Scientist: A tryptophan between a valine and a proline stands out in one helix of the site on our target, fatty acid-binding-like protein 3 from Trichinellida.

The target sequence is: MERFLGKYHGVGTENMDEYFKARGMVWPLRKMILSMMDPKNAKREFSEMGDGNFIYKDIGSTRTPVNWSFRLGETFTSTSYDGKQHKILFEFDPSGLKLLEKHEIVDEPESQQIYEHYLDNGQLIWVLKIKDTSAKWFYVREQ

The starting minibinder is: MFAEDLMSVARDDSDVEIARRVLEFLAELKDMPPEALIFISADSDENRYLARNEDRIRRLAARR

Modelled complex:
């Protein structure tokens, strides 16, 4: 977990139109969202509280801010980015290199989604998957 | 901006109403962080409205 701690801001994305399309968003909505996305406004933070407790924040949100307290391997329930209640779990993959972020919307058992975090060339990579489609957000660590 | 272009090519009241609704939705999105935009529900009233009107919106956008 130590290597993921810090503050980050976005610098780019990959394949977001295909990701939105795979989610069922129609062309006009995708055009609007993509025209408004500036990765540099995306900010996130991993920090520690102590004794194996961590905090994840999406910084700068005024509509659905994310501020989760969590322990690795322990499911918790909180309000997520979509404003719905999610069961959320952070854990490492078997290699120990990927931090998995697992979501299930409360009372929607088929809503399961897994996001991945890994480090590459000094960047934090956030991977979004749905069906056979994956998209990426690229973040750099702030000083 | 996509929505402003739709208004400039609108020819009747139906075109104007669609362009107006798109502008209103864009105003709502401006307050969201980029990461929150990726979690907008496909089952939203906005996505359903845009889906019902997609063919007309495409035709309007093609007038440019």
């Amino acid at each position: 977990m130590e290597r993921f701690l810090g503050k980050y801001h976005g610098v780019g994305t990959e394949n977001m139109d295909e990701y939105f399309k795979a989610r069922g968003m129609v062309w006009p909505l995708r055009k609007m969202i993509l025209s408004m996305m500036d990765p540099k406004n995306a900010k996130r933070e991993f920090s520690e509280m102590g004794d194996g407790n961590f905090i994840y924040k999406d910084i700068g949100s005024t509509r659905t801010p994310v501020n989760w307290s969590f322990r690795l391997g322990e499911t918790f329930t909180s309000t997520s980015y979509d404003g719905k209640q999610h069961k959320i779990l952070f854990e490492f993959d078997p290699s120990g290199l990927k931090l998995l972020e697992k979501h299930e919307i409360v009372d929607e058992p088929e809503s399961q989604q897994i996001y991945e975090h890994y480090l590459d060339n000094g960047q934090l990579i956030w991977v979004l998957k749905i069906k056979d489609t994956s998209a990426k957000w690229f973040y750099v660590r702030e000083q | 901006m996509f929505a402003e272009d739709l208004m400039s090519v609108a020819r009747d009241d139906s075109d104007v109403e669609i362009a107006r609704r798109v502008l209103e939705f864009l105003a709502e999105l401006k307050d969201m962080p980029p990461e929150a935009l990726i979690f907008i529900s496909a089952d939203s009233d906005e996505n359903r409205y845009l889906a019902r009107n997609e063919d007309r919106i495409r035709r309007l956008a093609a007038r440019r």

Colleague: The structures are computer predictions, and every outcome is a calculation on their interfaces rather than a measurement.

Scientist: What does E35→D + L50→N do, in the binder's third and fourth helices?

Colleague: That mutant is far less likely to bind, by the model, so the starting design stays. Binder E35 forms a salt bridge with target R44 and a hydrogen bond with Y139, while binder L50 rests against target P28, L29 and M32. The mutant has no reliable placement. A shorter acid and a polar replacement for leucine could each do harm.

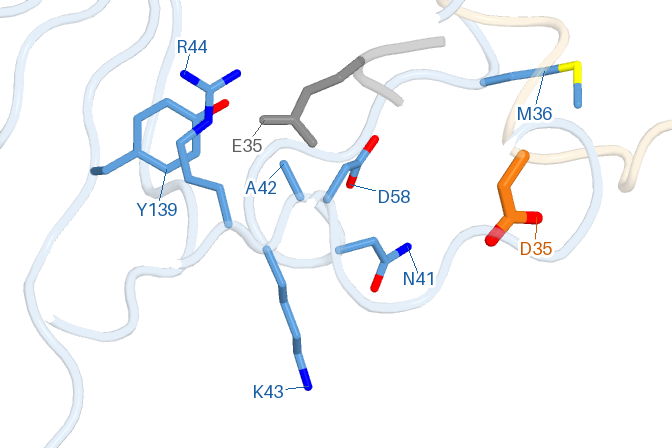
E35→D is overlaid on the earlier pose near target R44, D58 and Y139, with the old side chain gray, the new one orange and target residues blue. Here and below, any dashes link polar atoms that lie close in one sampled model; the description keeps to bonds found in a majority of the models.

Scientist: And L26→R + L29→I, in the second helix?

Colleague: The modelled interaction gets stronger, making this the best design so far. Binder R26 touches target M32 and M36, as leucine does, and binder I29 keeps the contact with M36. Arginine's long stem can lie against methionine, but the unchanged partners don't explain the gain.

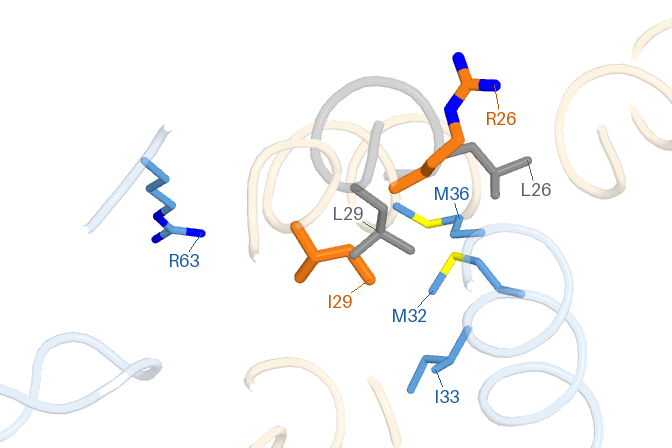
L26→R + L29→I is shown beside target M32, I33, M36 and R63.

Scientist: What if I29→L restores that leucine?

Colleague: Predicted binding is essentially unchanged, and I29 stays. Either side chain meets target M36, which suggests that R26 accounts for the preceding gain.

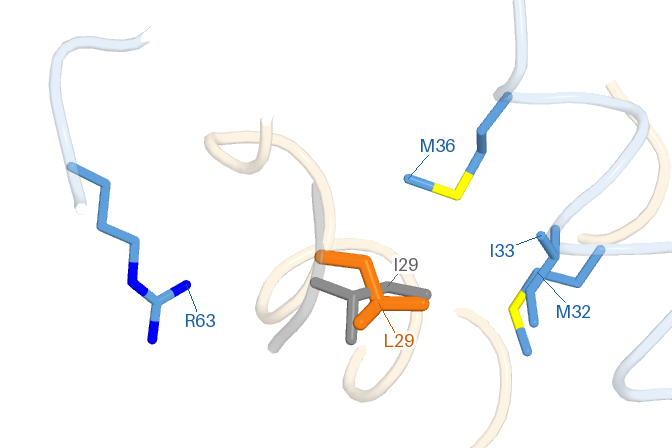
I29→L is shown near target M32, I33 and M36.

Scientist: How about I57→K, in the fourth helix?

Colleague: It badly underperforms in silico and is dropped. Binder I57 lies against target P28, and with lysine the model finds no convincing arrangement for the complex. A charge may be a poor match for that nonpolar ring, or the binder's own fold may need the isoleucine.

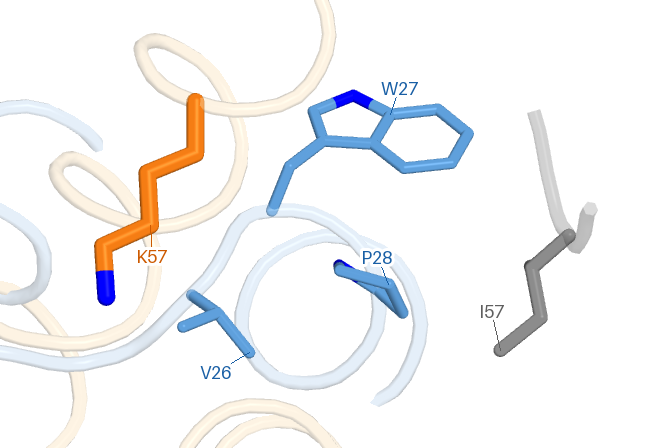
I57→K is overlaid on the earlier pose beside target V26, W27 and P28.

Scientist: And A42→P, in the loop after the third helix?

Colleague: The model sees no real difference, so it isn't kept. Alanine touches target G24, and proline reaches R23 as well. Binder D31 also meets target R63, but the added contacts bring no evident benefit.

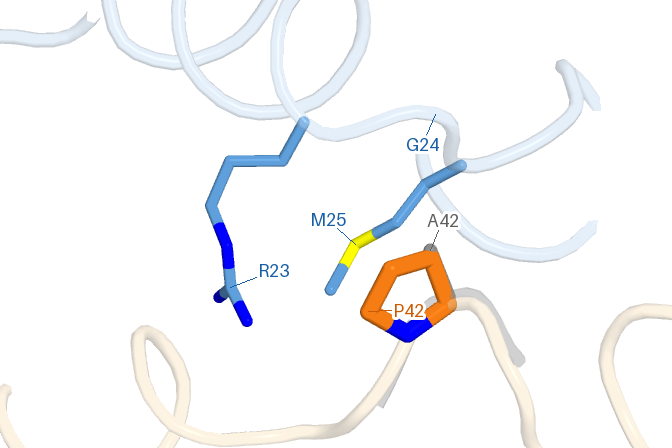
A42→P is shown with target R23, G24 and M25.

Scientist: What about combining E28→R + P33→S + A42→P?

Colleague: This mutant is predicted to bind more tightly, and all three changes enter the best design so far. Binder R28 retains a backbone hydrogen bond to target R63, S33 sits against target S61 as proline does, and P42 again adds target R23. Elsewhere, binder P34 and L37 pick up target D38 and M36 respectively, while binder I38 loses target F20. Since A42→P alone is neutral, the other changes or the combination probably matter.

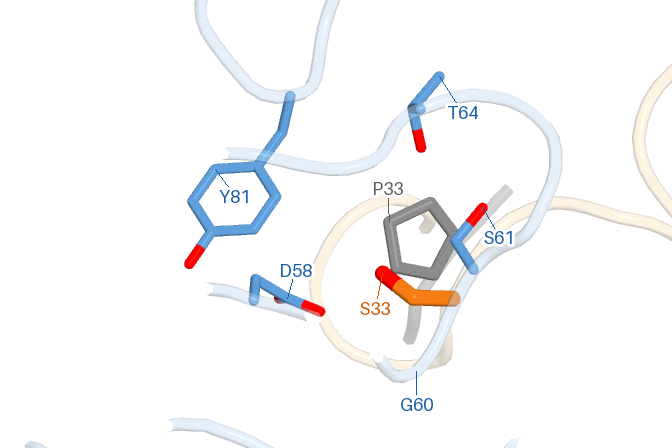
P33→S is shown among target D58, G60, S61 and T64.

Scientist: What happens with L50→R?

Colleague: It performs about equally in silico, so leucine remains. Arginine preserves the contacts with target P28 and L29, adds M32 and hydrogen-bonds to the P28 backbone. Its stem apparently can stand in for leucine, so this position tolerates a charged tip.

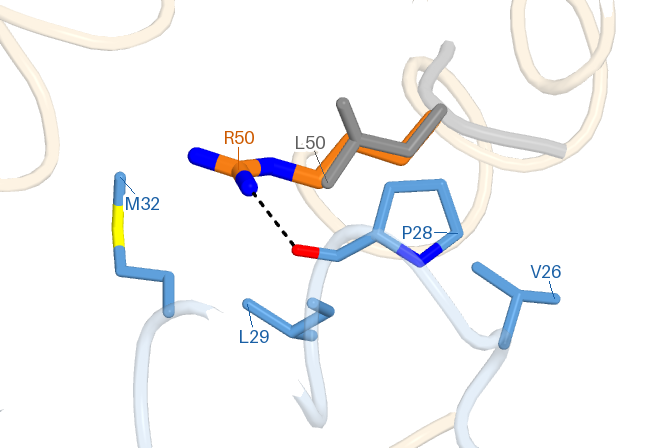
L50→R is shown near target P28, L29 and M32.

Scientist: And F2→I, in the first helix?

Colleague: The likelihood of binding hardly moves in the model, and F2 stays. The phenylalanine spans target W27, K31 and M32, whereas isoleucine reaches only K31. Binder I29 gains target M32, which might compensate, but the ring seems dispensable here.

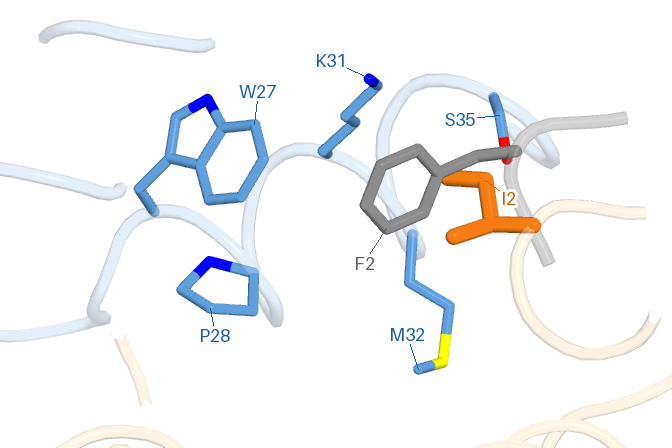
F2→I is shown beside target W27, K31 and M32.

Scientist: How does P42→I + L50→V fare?

Colleague: The modelled interaction gets weaker, so neither is kept. Binder position 42 trades target G24 for M25, and binder V50 holds target P28 but loses L29. Valine may be too short where leucine and arginine both reach, though the loop change could equally be responsible.

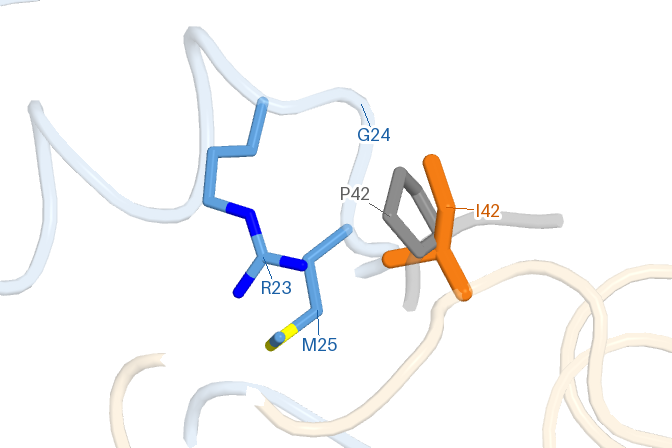
P42→I is shown with target R23, G24 and M25.

Scientist: What of P34→T, at the start of the third helix?

Colleague: It comes out level in silico, and proline stays. Threonine keeps target A42 and W137 while exchanging D38 and N41 for M37. A similarly compact side chain seems to fit this spot.

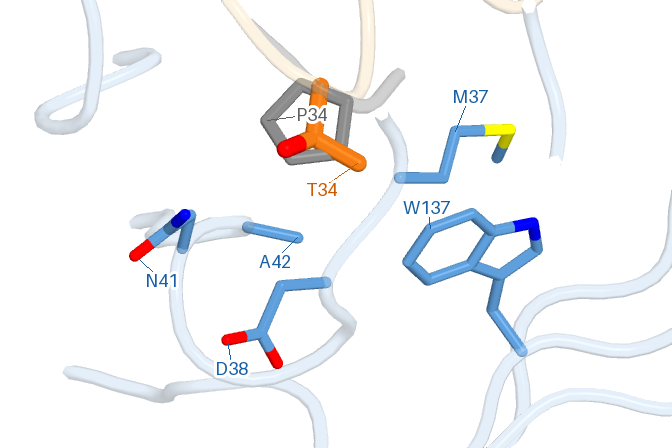
P34→T is shown among target M37, D38, N41, A42 and W137.

Scientist: And I38→A, further along that helix?

Colleague: That mutant is more likely to bind, by the model, and becomes the best design so far. Isoleucine touches target M16, W126, L128 and W137. Alanine gives those up, touches F20 and preserves the backbone hydrogen bond to R23. Meanwhile, binder F39 gains target W126 and L128. My inference is that trimming one side chain lets its aromatic neighbour settle into the hydrophobic pocket.

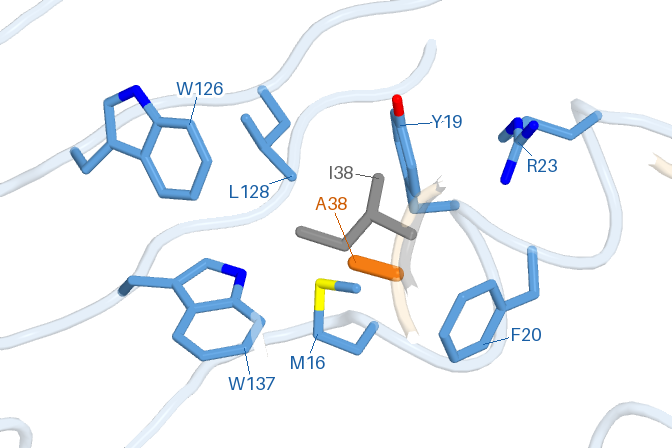
I38→A is shown with target M16, F20, R23, W126, L128 and W137.

Scientist: What does S33→H do, in the loop before that helix?

Colleague: It is predicted to bind far more weakly and is discarded. In the best design so far, binder S33 hydrogen-bonds to target D58 and nestles against G60 and S61. Histidine leaves the binder without a dependable position. Proline and serine both fit here, so bulk is a likelier problem than the lost hydrogen bond alone.

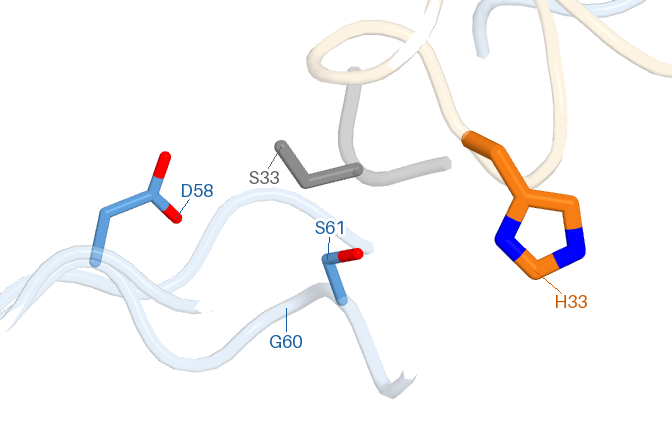
S33→H is overlaid on the earlier pose near target D58, G60 and S61.

Scientist: And R20→A, in the second helix?

Colleague: The modelled interaction holds steady, and R20 remains. Neither side chain makes lasting contact with the target, which fits the lack of effect.

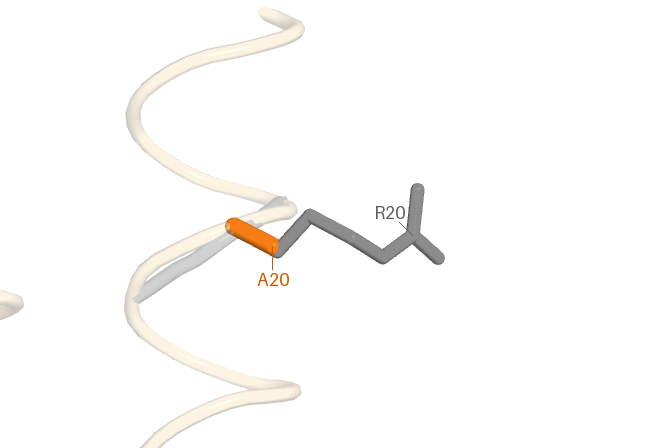
R20→A is shown with no target residue close enough to draw.

Scientist: How about D31→H + P34→Y + F39→L?

Colleague: The modelled interaction gets much weaker, and none is carried forward. Binder position 31 swaps a backbone hydrogen bond to target S61 for contact with R63, and Y34 exchanges target N41 for M37. Binder F39 touches target Y81, D82, Y115, W126 and L128, but leucine retains only Y81. Emptying that pocket is a plausible cause, though tyrosine's bulk or the altered loop could contribute.

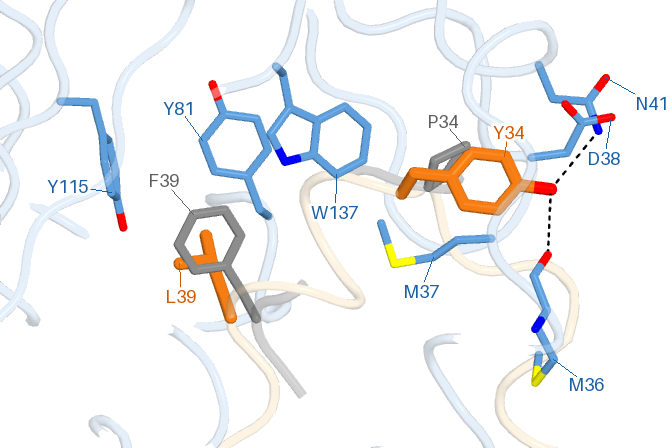
P34→Y + F39→L is shown near target M37, D38, Y81, Y115 and W137.

Scientist: What comes of pairing F2→I + E35→D?

Colleague: The pair underperforms in silico and is set aside. Binder I2 has no persistent target contact. Binder D35 loses the salt bridge to target R44, the hydrogen bond to Y139 and the contacts with A42, W126 and W137, yet stays near the negatively charged D58. Since F2→I alone is neutral in an earlier design, I suspect the aspartate, which keeps the repulsion without reaching glutamate's partners.

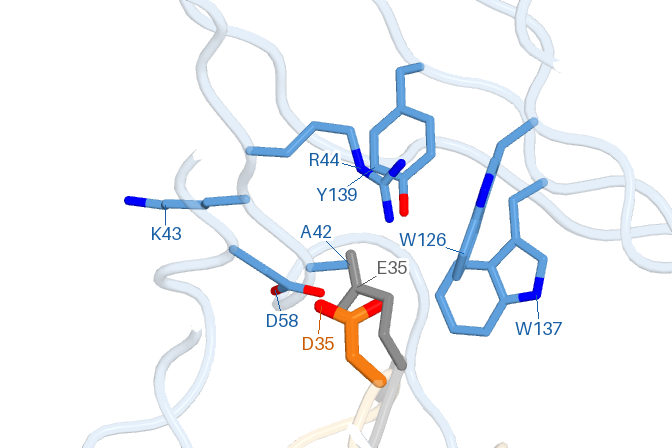
E35→D is shown among target R44, D58, W126, W137 and Y139.

Scientist: And I29→L on the best design so far?

Colleague: Here it outperforms in silico, so leucine is carried forward. Both side chains touch target M36, and the contacts don't explain the difference. The same change is neutral before positions 28, 33, 38 and 42 are altered, so its value may depend on its surroundings.

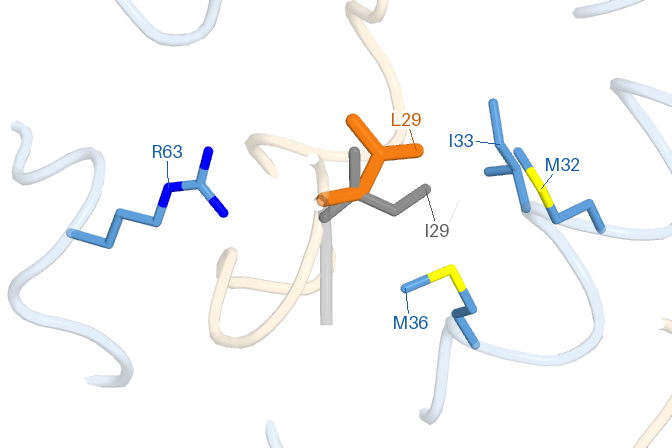
I29→L is shown beside target M32, M36 and R63.

Scientist: What about A61→M, near the end of the fourth helix?

Colleague: Predicted binding stays much the same, so alanine is retained. Alanine only grazes target W27, while methionine lies against it. Extra contact with that tryptophan apparently adds little.

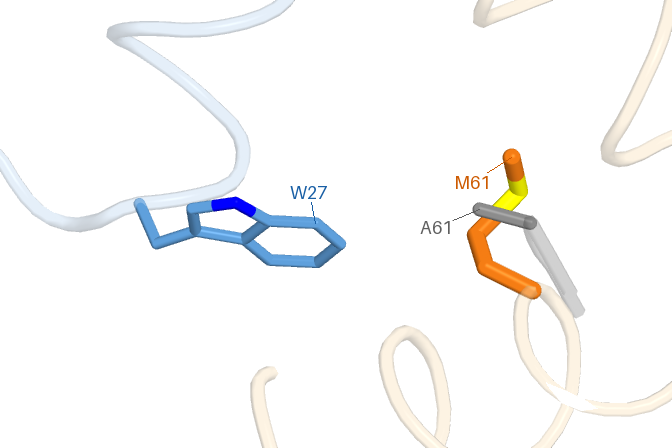
A61→M is shown next to target W27.

Scientist: How does F2→Y + P42→L + N47→G turn out?

Colleague: It is about as likely to bind, by the model, and isn't adopted. Binder Y2 gives up target W27 but hydrogen-bonds to the P28 backbone, and L42 adds target M25. Glycine loses binder N47's hydrogen bonds to the backbone of target G24 and V26, along with its contact with L29. Gains may offset losses, or those bonds may matter little.

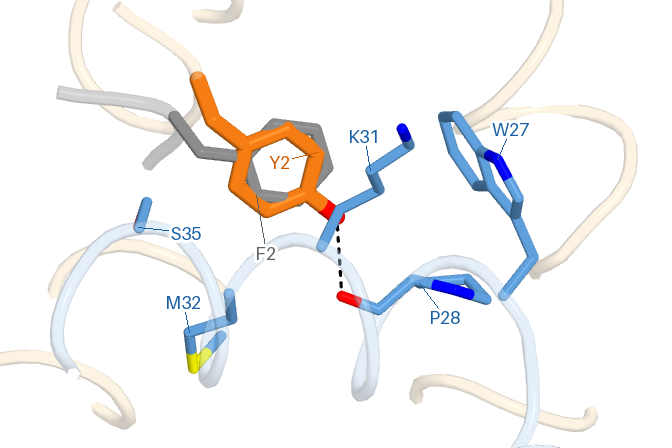
F2→Y is shown near target W27, P28, K31 and M32.

Scientist: And M7→R + F25→I, in the first two helices?

Colleague: The model finds no meaningful shift, so neither is kept. Binder position 7 has no stable target contact either way, and I25 meets target M32 as phenylalanine does. A smaller hydrophobic side chain seems sufficient there.

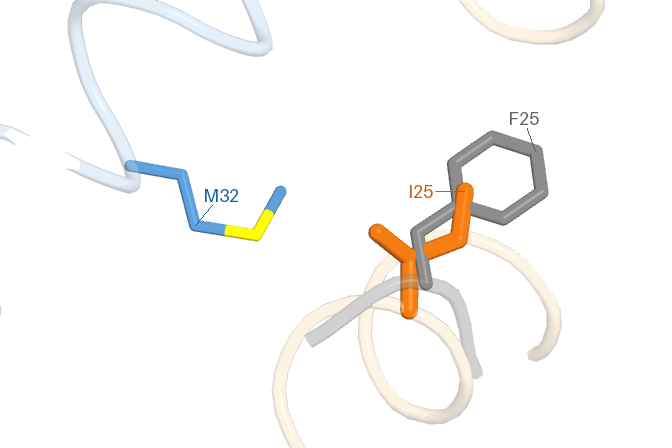
F25→I is shown beside target M32.

Scientist: Which design is best overall?

Colleague: The one with L26→R + E28→R + P33→S + I38→A + A42→P, and position 29 back at leucine. It is predicted to bind far more tightly than the starting design, and the model is confident of its interface.

Its sequence is: MFAEDLMSVARDDSDVEIARRVLEFRARLKDMSPEALAFISPDSDENRYLARNEDRIRRLAARR

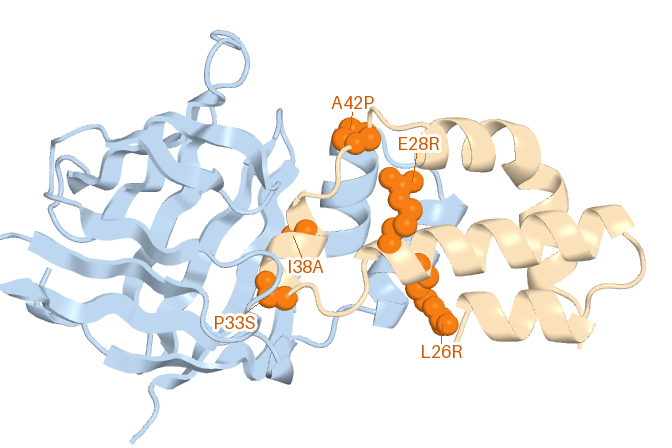
The final complex has the target in pale blue and the binder in pale orange, with side chains that differ from the start as orange spheres.

Scientist: So what does this target want from a binder?

Colleague: The predictions favor an interface centred on the binder's third helix. Glutamate at 35 has the reach for target R44 and Y139. Phenylalanine at 39 fills the pocket around target Y81, Y115, W126 and L128, with a small alanine beside it at 38. Compact residues suit 33 and 34, with serine at 33 able to hydrogen-bond to target D58.

Along the target's helix, they favor arginine at binder 26 and leucine at 29 against M36, isoleucine at 57 against P28, and a long side chain at 50 reaching L29. Binder positions 2, 7, 20, 25 and 61 look more forgiving.

They disfavor histidine at 33, lysine at 57 and probably aspartate at 35. Shrinking 39 or 50 and enlarging 34 also look risky, though that evidence comes only from combined changes.